A protein surface that presents a β-strand between helices poses a double problem: a binder must satisfy the strand's backbone hydrogen-bonding groups while fitting side chains against the largely nonpolar surfaces on either side. The target here was an NADPH-dependent F420 reductase from an unclassified Bacillus, possibly a single domain of it, and the binder was an 84-residue miniprotein.

Target sequence: METKDIAINNDLIVLAVPGNAVESAVKNIIEIDGKIVIDLTNPIGEGLKLTRGTTTSNAEEIQKIIPTAKIVKKLNTVGLEKMIDPTVNEKKITMLIAWDHEDANLKVSQLIEEIGFDPLIVGKLYFSRYLDPFAMIWIEVVRVQGMNPNTGIKWMR

Starting binder: VTLRLRRPPNAPPSSLAVDPDNLPVVVFGVVVEVVPDDDDDDSVFEREEKLDGVTVTAVGDDDGNVAISVDRDGEKIAVLRTLN

A model of the two together, with the target as the first chain:
């Protein structure tokens, strides 16, 4: 198996690469057409500075590189501990999701519920341009200001 | 390069990739680590490990990309990241 073969026989592909590696990594992937691709990337550069947001997003740029894939933006505002135990004080942390493809919706939402998050679809993939900067709030509070990382965002509803 | 698998206690049965910058990946409740464990590892490799009915295959290419394929009873999730 080679890295370009990663989409062969896989139901779901998760992108966890830096933005500058995405083009070379995904452009050569064979059989990517129609596959669900989850974007977990945060467009953060040197000094924890946002490199995309408001006018475009990482997810929208990835979709341009692989236009036949079904890109799903999943907000990554938790550390490893909360990704494997997504509750704080017995409440599920909310996972914000943006996507264009309705058939990917049910599969990804079901997966996120199985992990234990409270999934909330916030809009079309276009909305990723607001999710990328929104993630900076958790990053600032925890990584810069030193809040205990046993924290998350809950959309009360 | 060493492929290490562990299952945290009470991990949910489903998957989530974590931080693209160097942190382990979690898929099907299994933490997957690709560890460069000496100076002469090149970026081209293939490893396979199994834990609790989950099979993990990790491959690296010349560009430092790492493809991780995780299979749980025919349900497959792939993760694309970079070698640290």

Nothing was measured in the laboratory; every structure and every effect came from computation. In the starting model, the binder's last strand paired through Ala78 and Leu80 with the target's backbone at Leu12, Val14 and Ala16. All mutations below were in the binder, and each candidate was compared with the working design, the best so far.

## Candidate 1: R7P, L16F

On the matter of R7P and L16F, predicted binding was essentially unaffected. Position 7, in a loop, had no steady contact with either side chain. Leu16, on the second strand, had lain against the target's Leu40, Lys74, Met83, Ile115 and Phe117; phenylalanine kept Ile115 and found Val14. Another large hydrophobic group seemed acceptable there, but neither mutation was kept.

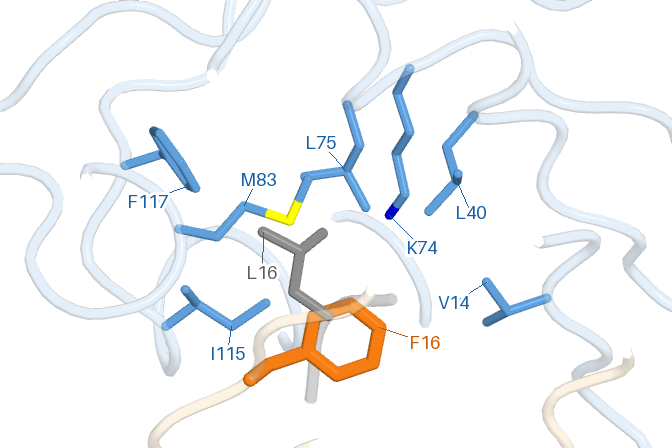
L16F near target Val14, Met83 and Ile115, with the old side chain gray, the new one orange and target residues blue. Each close-up shows one of several predicted models, with close polar atoms joined by dashes; the text follows the consensus of the predictions, so the two can differ.

## Candidate 2: N10S, S15E, A78D, L80T

N10S, S15E, A78D and L80T on the target: probable severe impairment, as modeled. No reliable bound arrangement emerged. The loop positions 10 and 15 had only grazed the target, whereas Ala78 and Leu80 had nestled against its Ile6 and neighboring aliphatic residues. Burying a charge and a hydroxyl there would be costly, although no single mutation could be blamed.

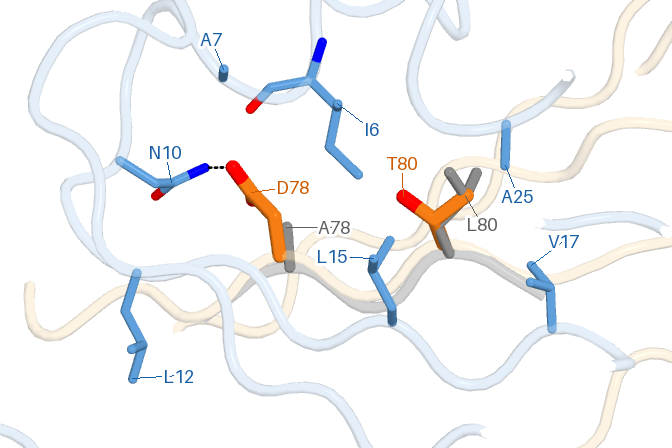
L80T and A78D near target Ile6, Leu12 and Leu15.

## Candidate 3: N65L, L80I

When N65L and L80I were modeled, the complex was stabilized. Asn65, on the seventh strand, had merely brushed the target; leucine settled on its Ala25, a methyl group suited to a nonpolar partner. Ile80 preserved the backbone pairing and exchanged target Ala25 for Ile13. Both mutations entered the working design.

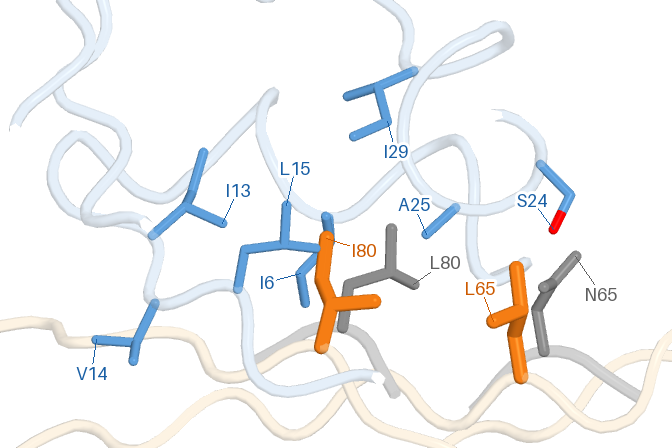
L80I and N65L near target Ile6, Ile13, Leu15 and Ala25.

## Candidate 4: S14H, A17L, D19Q, R81S

The modeled interface after S14H, A17L, D19Q and R81S was plausibly as stable as before. His14 lost serine's hydrogen bond to the backbone of target Glu114, and positions 17 and 19 loosened their hold around target Met83. Ser81, however, gained a hydrogen bond to the backbone of target Ala16. Gains and losses may have canceled, and the set was dropped.

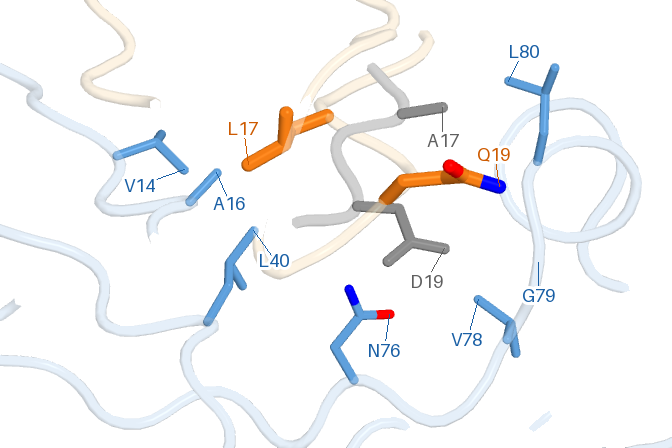
A17L and D19Q near target Ala16, Asn76 and Leu80.

## Candidate 5: E46L, A67N

With E46L and A67N, predicted binding suffered. Leucine could not maintain Glu46's hydrogen bond to the backbone of target Met1. Asn67 formed one to target Thr3, but the binder shifted, and its Thr57 and Val59 lost contacts with Met1 and Thr3, respectively. The new polar interactions apparently did not repay the disturbed fit.

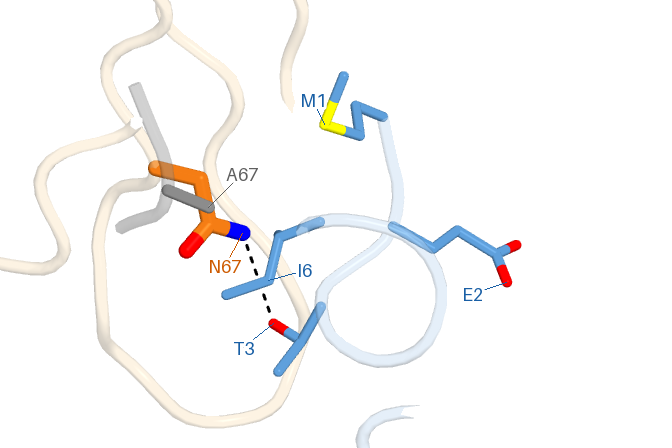
A67N near target Met1, Thr3 and Ile6.

## Candidate 6: L16I, A17T, L65E, A78L

For L16I, A17T, L65E and A78L, the prediction was probable impairment. Ile16 left the target's Leu111 and Ile115 for Met83, and Thr17 made only glancing contacts. Glu65 set a charge against target Ala25, while Leu78 kept the strand pairing but traded target Ile6 for Ala7. Any of these could have contributed.

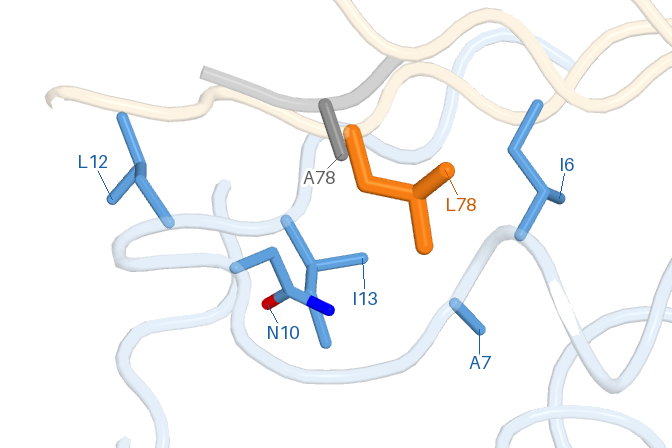
A78L near target Ile6, Ala7, Asn10 and Ile13.

## Candidate 7: I80L

When the reversion I80L was modeled, the complex was essentially unaffected. Leucine retained the backbone hydrogen bonds and target Leu15, reaching Ala25 instead of Ile6 and Ile13. Either isomer therefore served, which pointed to N65L as the main source of the earlier gain. Ile80 stayed.

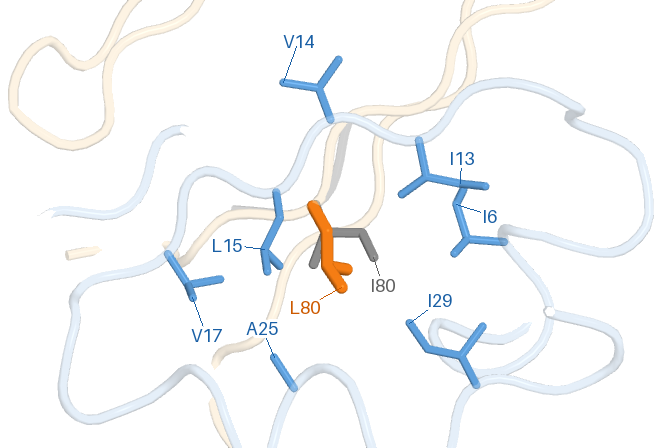
I80L near target Ile13, Leu15 and Ala25.

## Candidate 8: L16F, S69W, R72E, I80A

The predicted interface after L16F, S69W, R72E and I80A was far less stable. The binder found no dependable placement. Phe16 had been tolerated earlier, and Arg72 had no steady contact. Suspicion thus fell on Ala80, too short to fill the space beside target Ile6, Ile13 and Leu15, and on bulky Trp69, which replaced a serine hydrogen-bonded to target Asn10.

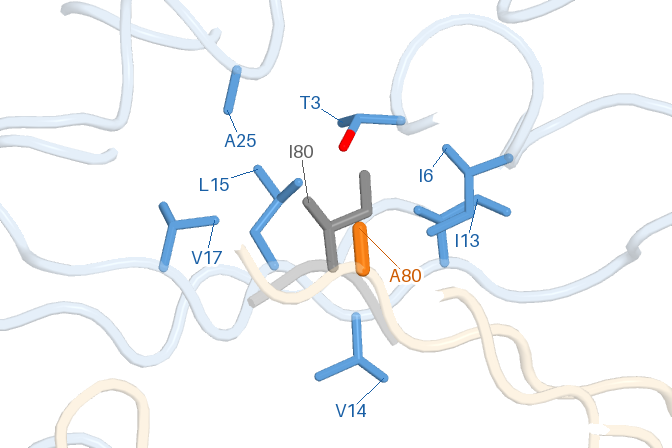
I80A near target Ile6, Ile13 and Leu15.

## Candidate 9: K76L

As to K76L, computed binding was about the same. Lys76, on the pairing strand, had donated a hydrogen bond to the backbone of target Asn9; leucine instead rested on Asn10. That bond seemed dispensable, as exposed ones often are, though lysine was retained.

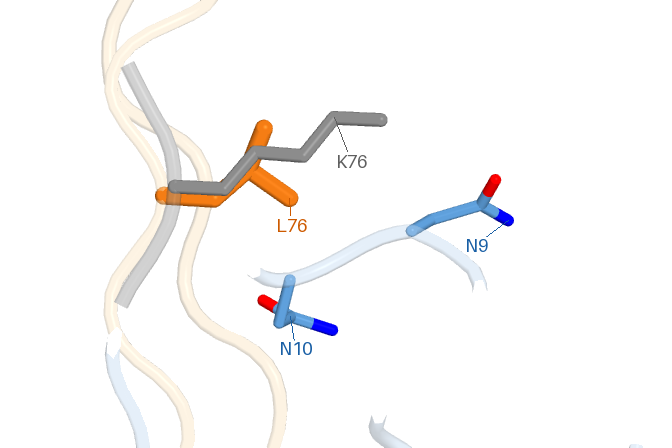
K76L near target Asn9 and Asn10.

## Candidate 10: T57I

T57I on the target: a probable wash, by prediction. Both β-branched side chains lay against target Met1 from the binder's sixth strand. The more hydrophobic one found no additional partner and was not adopted.

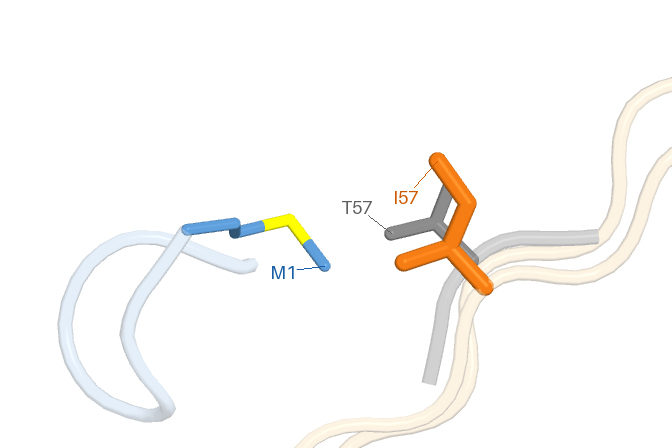
T57I beside target Met1.

## Candidate 11: S15A, P24T, S69D, R81M

When S15A, P24T, S69D and R81M were modeled, the complex was stabilized. Asp69 gave up serine's hydrogen bond to target Asn10 and lay against Met1. Ala15, Thr24 and Met81 touched the target only lightly, while the binder's unchanged Pro8 and Leu16 gained contacts with target Ile84 and Val14, respectively. The benefit could not be assigned to one mutation, and all four were carried forward.

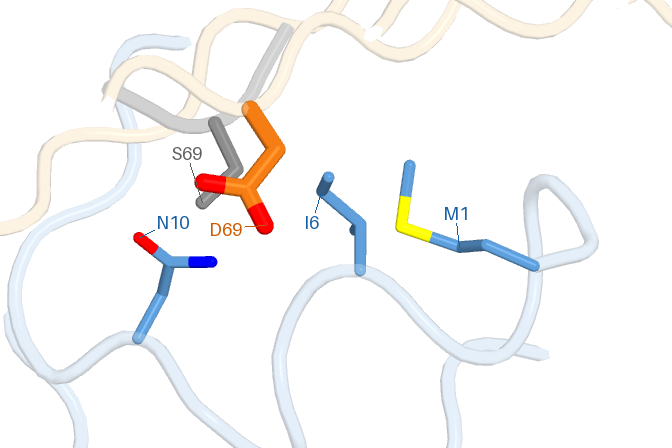
S69D near target Met1, Ile6 and Asn10.

## Candidate 12: D62E

The computed interface after D62E was plausibly as stable as before. Neither acid made steady contact from this loop, so the extra methylene had little to act on. Asp62 remained.

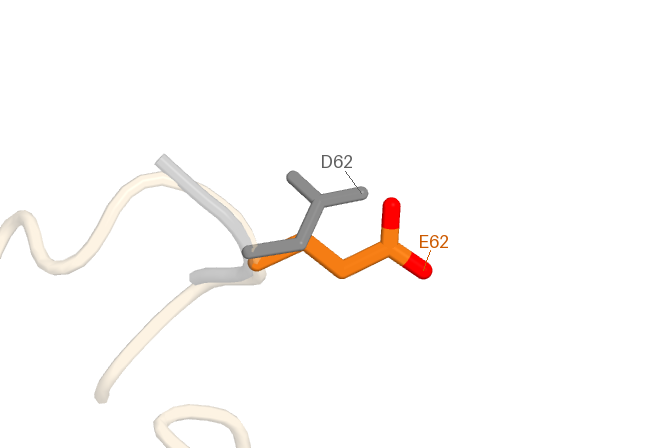
D62E, with no target residue close enough to be drawn.

## Candidate 13: L16T, V18N, I68V, I77L

On the matter of L16T, V18N, I68V and I77L, predicted binding suffered. Leu16 had contacted target Val14 and Leu111, and Val18 target Ala16 and Leu40; their polar replacements made no steady contact. Position 68 stayed marginal. Leu77 added target Val14, Leu111 and a backbone hydrogen bond to Asn10, which apparently could not offset the second strand's lost nonpolar contacts.

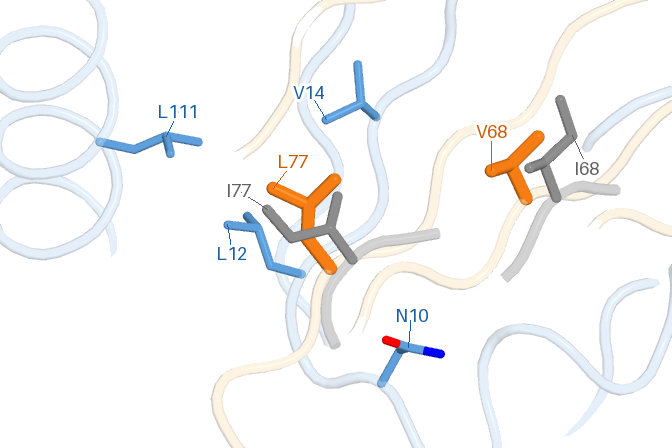
I77L and I68V near target Asn10, Leu12, Val14 and Leu111.

## Candidate 14: V59A, I80L

For V59A with I80L, the model indicated a probable wash. Ala59 kept target Met1 but no longer reached Glu2 or Thr3, and Leu80 reproduced isoleucine's contacts. A new hydrogen bond from the binder's Glu46 to the backbone of target Met1 may have compensated. Neither mutation was kept.

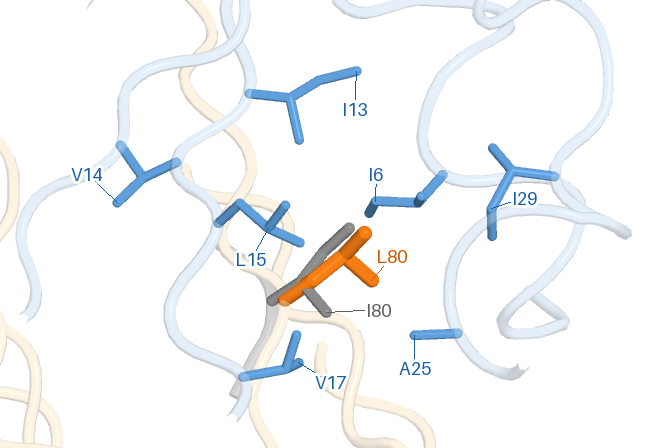
I80L near target Ile6, Ile13 and Leu15.

## Candidate 15: A67I

When A67I was modeled, the complex was destabilized. Isoleucine met target Thr3 and Ile6, just as alanine had, but the binder's Thr57 and Val59 both lost target Met1. The larger group probably acted as a wedge, an interpretation consistent with the displacement seen alongside Asn67.

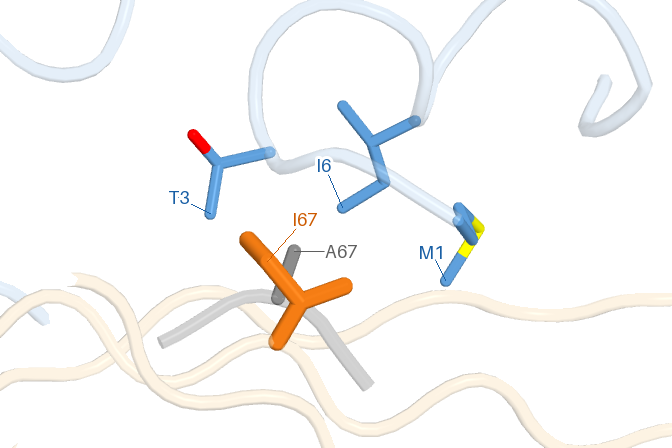
A67I near target Met1, Thr3 and Ile6.

## Candidate 16: V31M

The predicted interface after V31M was plausibly more stable. Val31, on the fourth strand, had no steady contact, and the longer methionine just reached target Leu80. Elsewhere, the binder's Asp19 met that same leucine, while Ser14 and Asp69 hydrogen-bonded to the target's Glu114 backbone and Asn10, respectively. So light a direct contact hardly explained the gain, which may have been indirect. Met31 joined the working design.

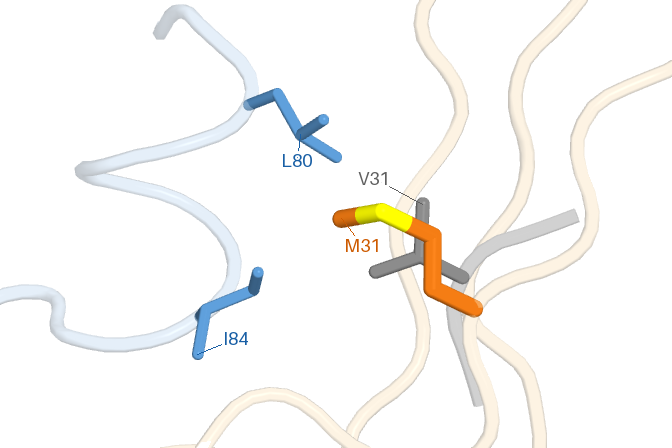
V31M near target Leu80 and Ile84.

## Candidate 17: L16A

With L16A, computed binding suffered. Alanine surrendered leucine's contacts with target Val14 and Leu111 and only skimmed Lys74 and Ile115; the binder's Ser14 also lost its hydrogen bond. As a lone mutation, it gave the clearest evidence that this position needed nonpolar bulk.

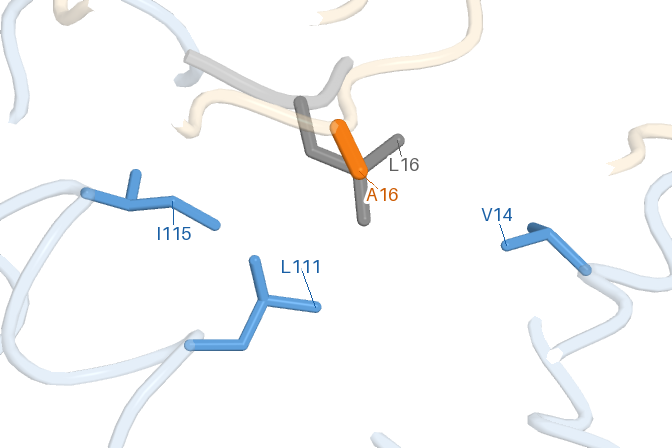
L16A near target Val14, Leu111 and Ile115.

## Candidate 18: A17I, A67V, K76Y, I77K

A17I, A67V, K76Y and I77K on the target: probable severe impairment, according to the model. Ile17 added target Ile84, and Val67 and Tyr76 kept their predecessors' partners. Lys77 gained a backbone hydrogen bond to target Asn10 but abandoned Leu12, and the binder's Ser14, Val18 and Val26 also lost contacts. A charge beside nonpolar Leu12 and renewed crowding at position 67 were plausible, unseparated causes.

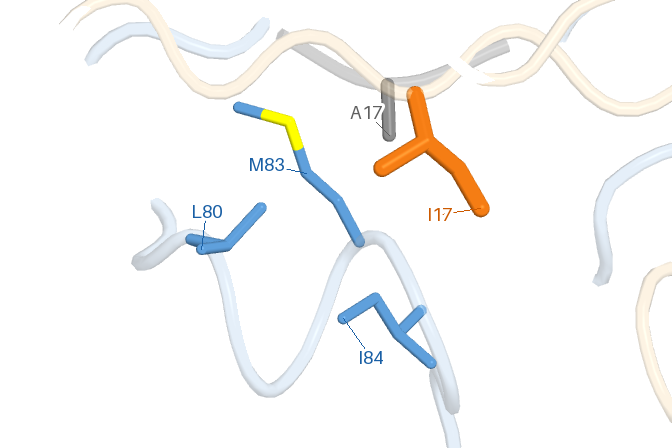
A17I near target Leu80, Met83 and Ile84.

## What the target wanted

The best design was candidate 16, carrying S15A, P24T, V31M, N65L, S69D, L80I and R81M. Its predicted interface was confident and far better than the starting one.

Final binder: VTLRLRRPPNAPPSALAVDPDNLTVVVFGVMVEVVPDDDDDDSVFEREEKLDGVTVTAVGDDDGLVAIDVDRDGEKIAVIMTLN

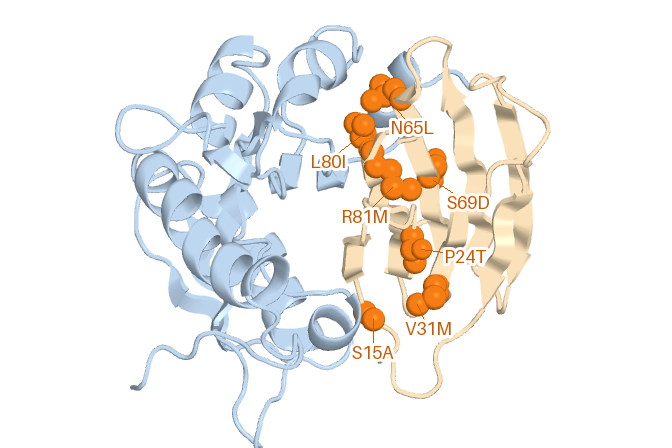
The final complex, with the target pale blue, the binder pale orange and side chains that differ from the start as orange spheres.

The predictions favored a binder that paired with the target's Leu12–Ala16 backbone through positions 78 and 80, with alanine at 78 and leucine or isoleucine at 80. They favored a large hydrophobic residue at 16, facing target Val14 and Leu111, leucine at 65 against target Ala25, and methionine over valine at 31. Position 67 did best as alanine, close against target Thr3 and Ile6. Less direct evidence supported nonpolar residues at 18 and 77 and a small polar one at 69, while 57, 59, 62 and 76 tolerated the substitutions tried.

The clearest things to avoid were enlarging position 67 and truncating position 16. Combined mutations also argued against charge at 65, 77 or 78, and against a small or polar residue at 80. Throughout, the models favored side chains sized to the available space, and an added hydrogen bond did not by itself ensure better predicted binding.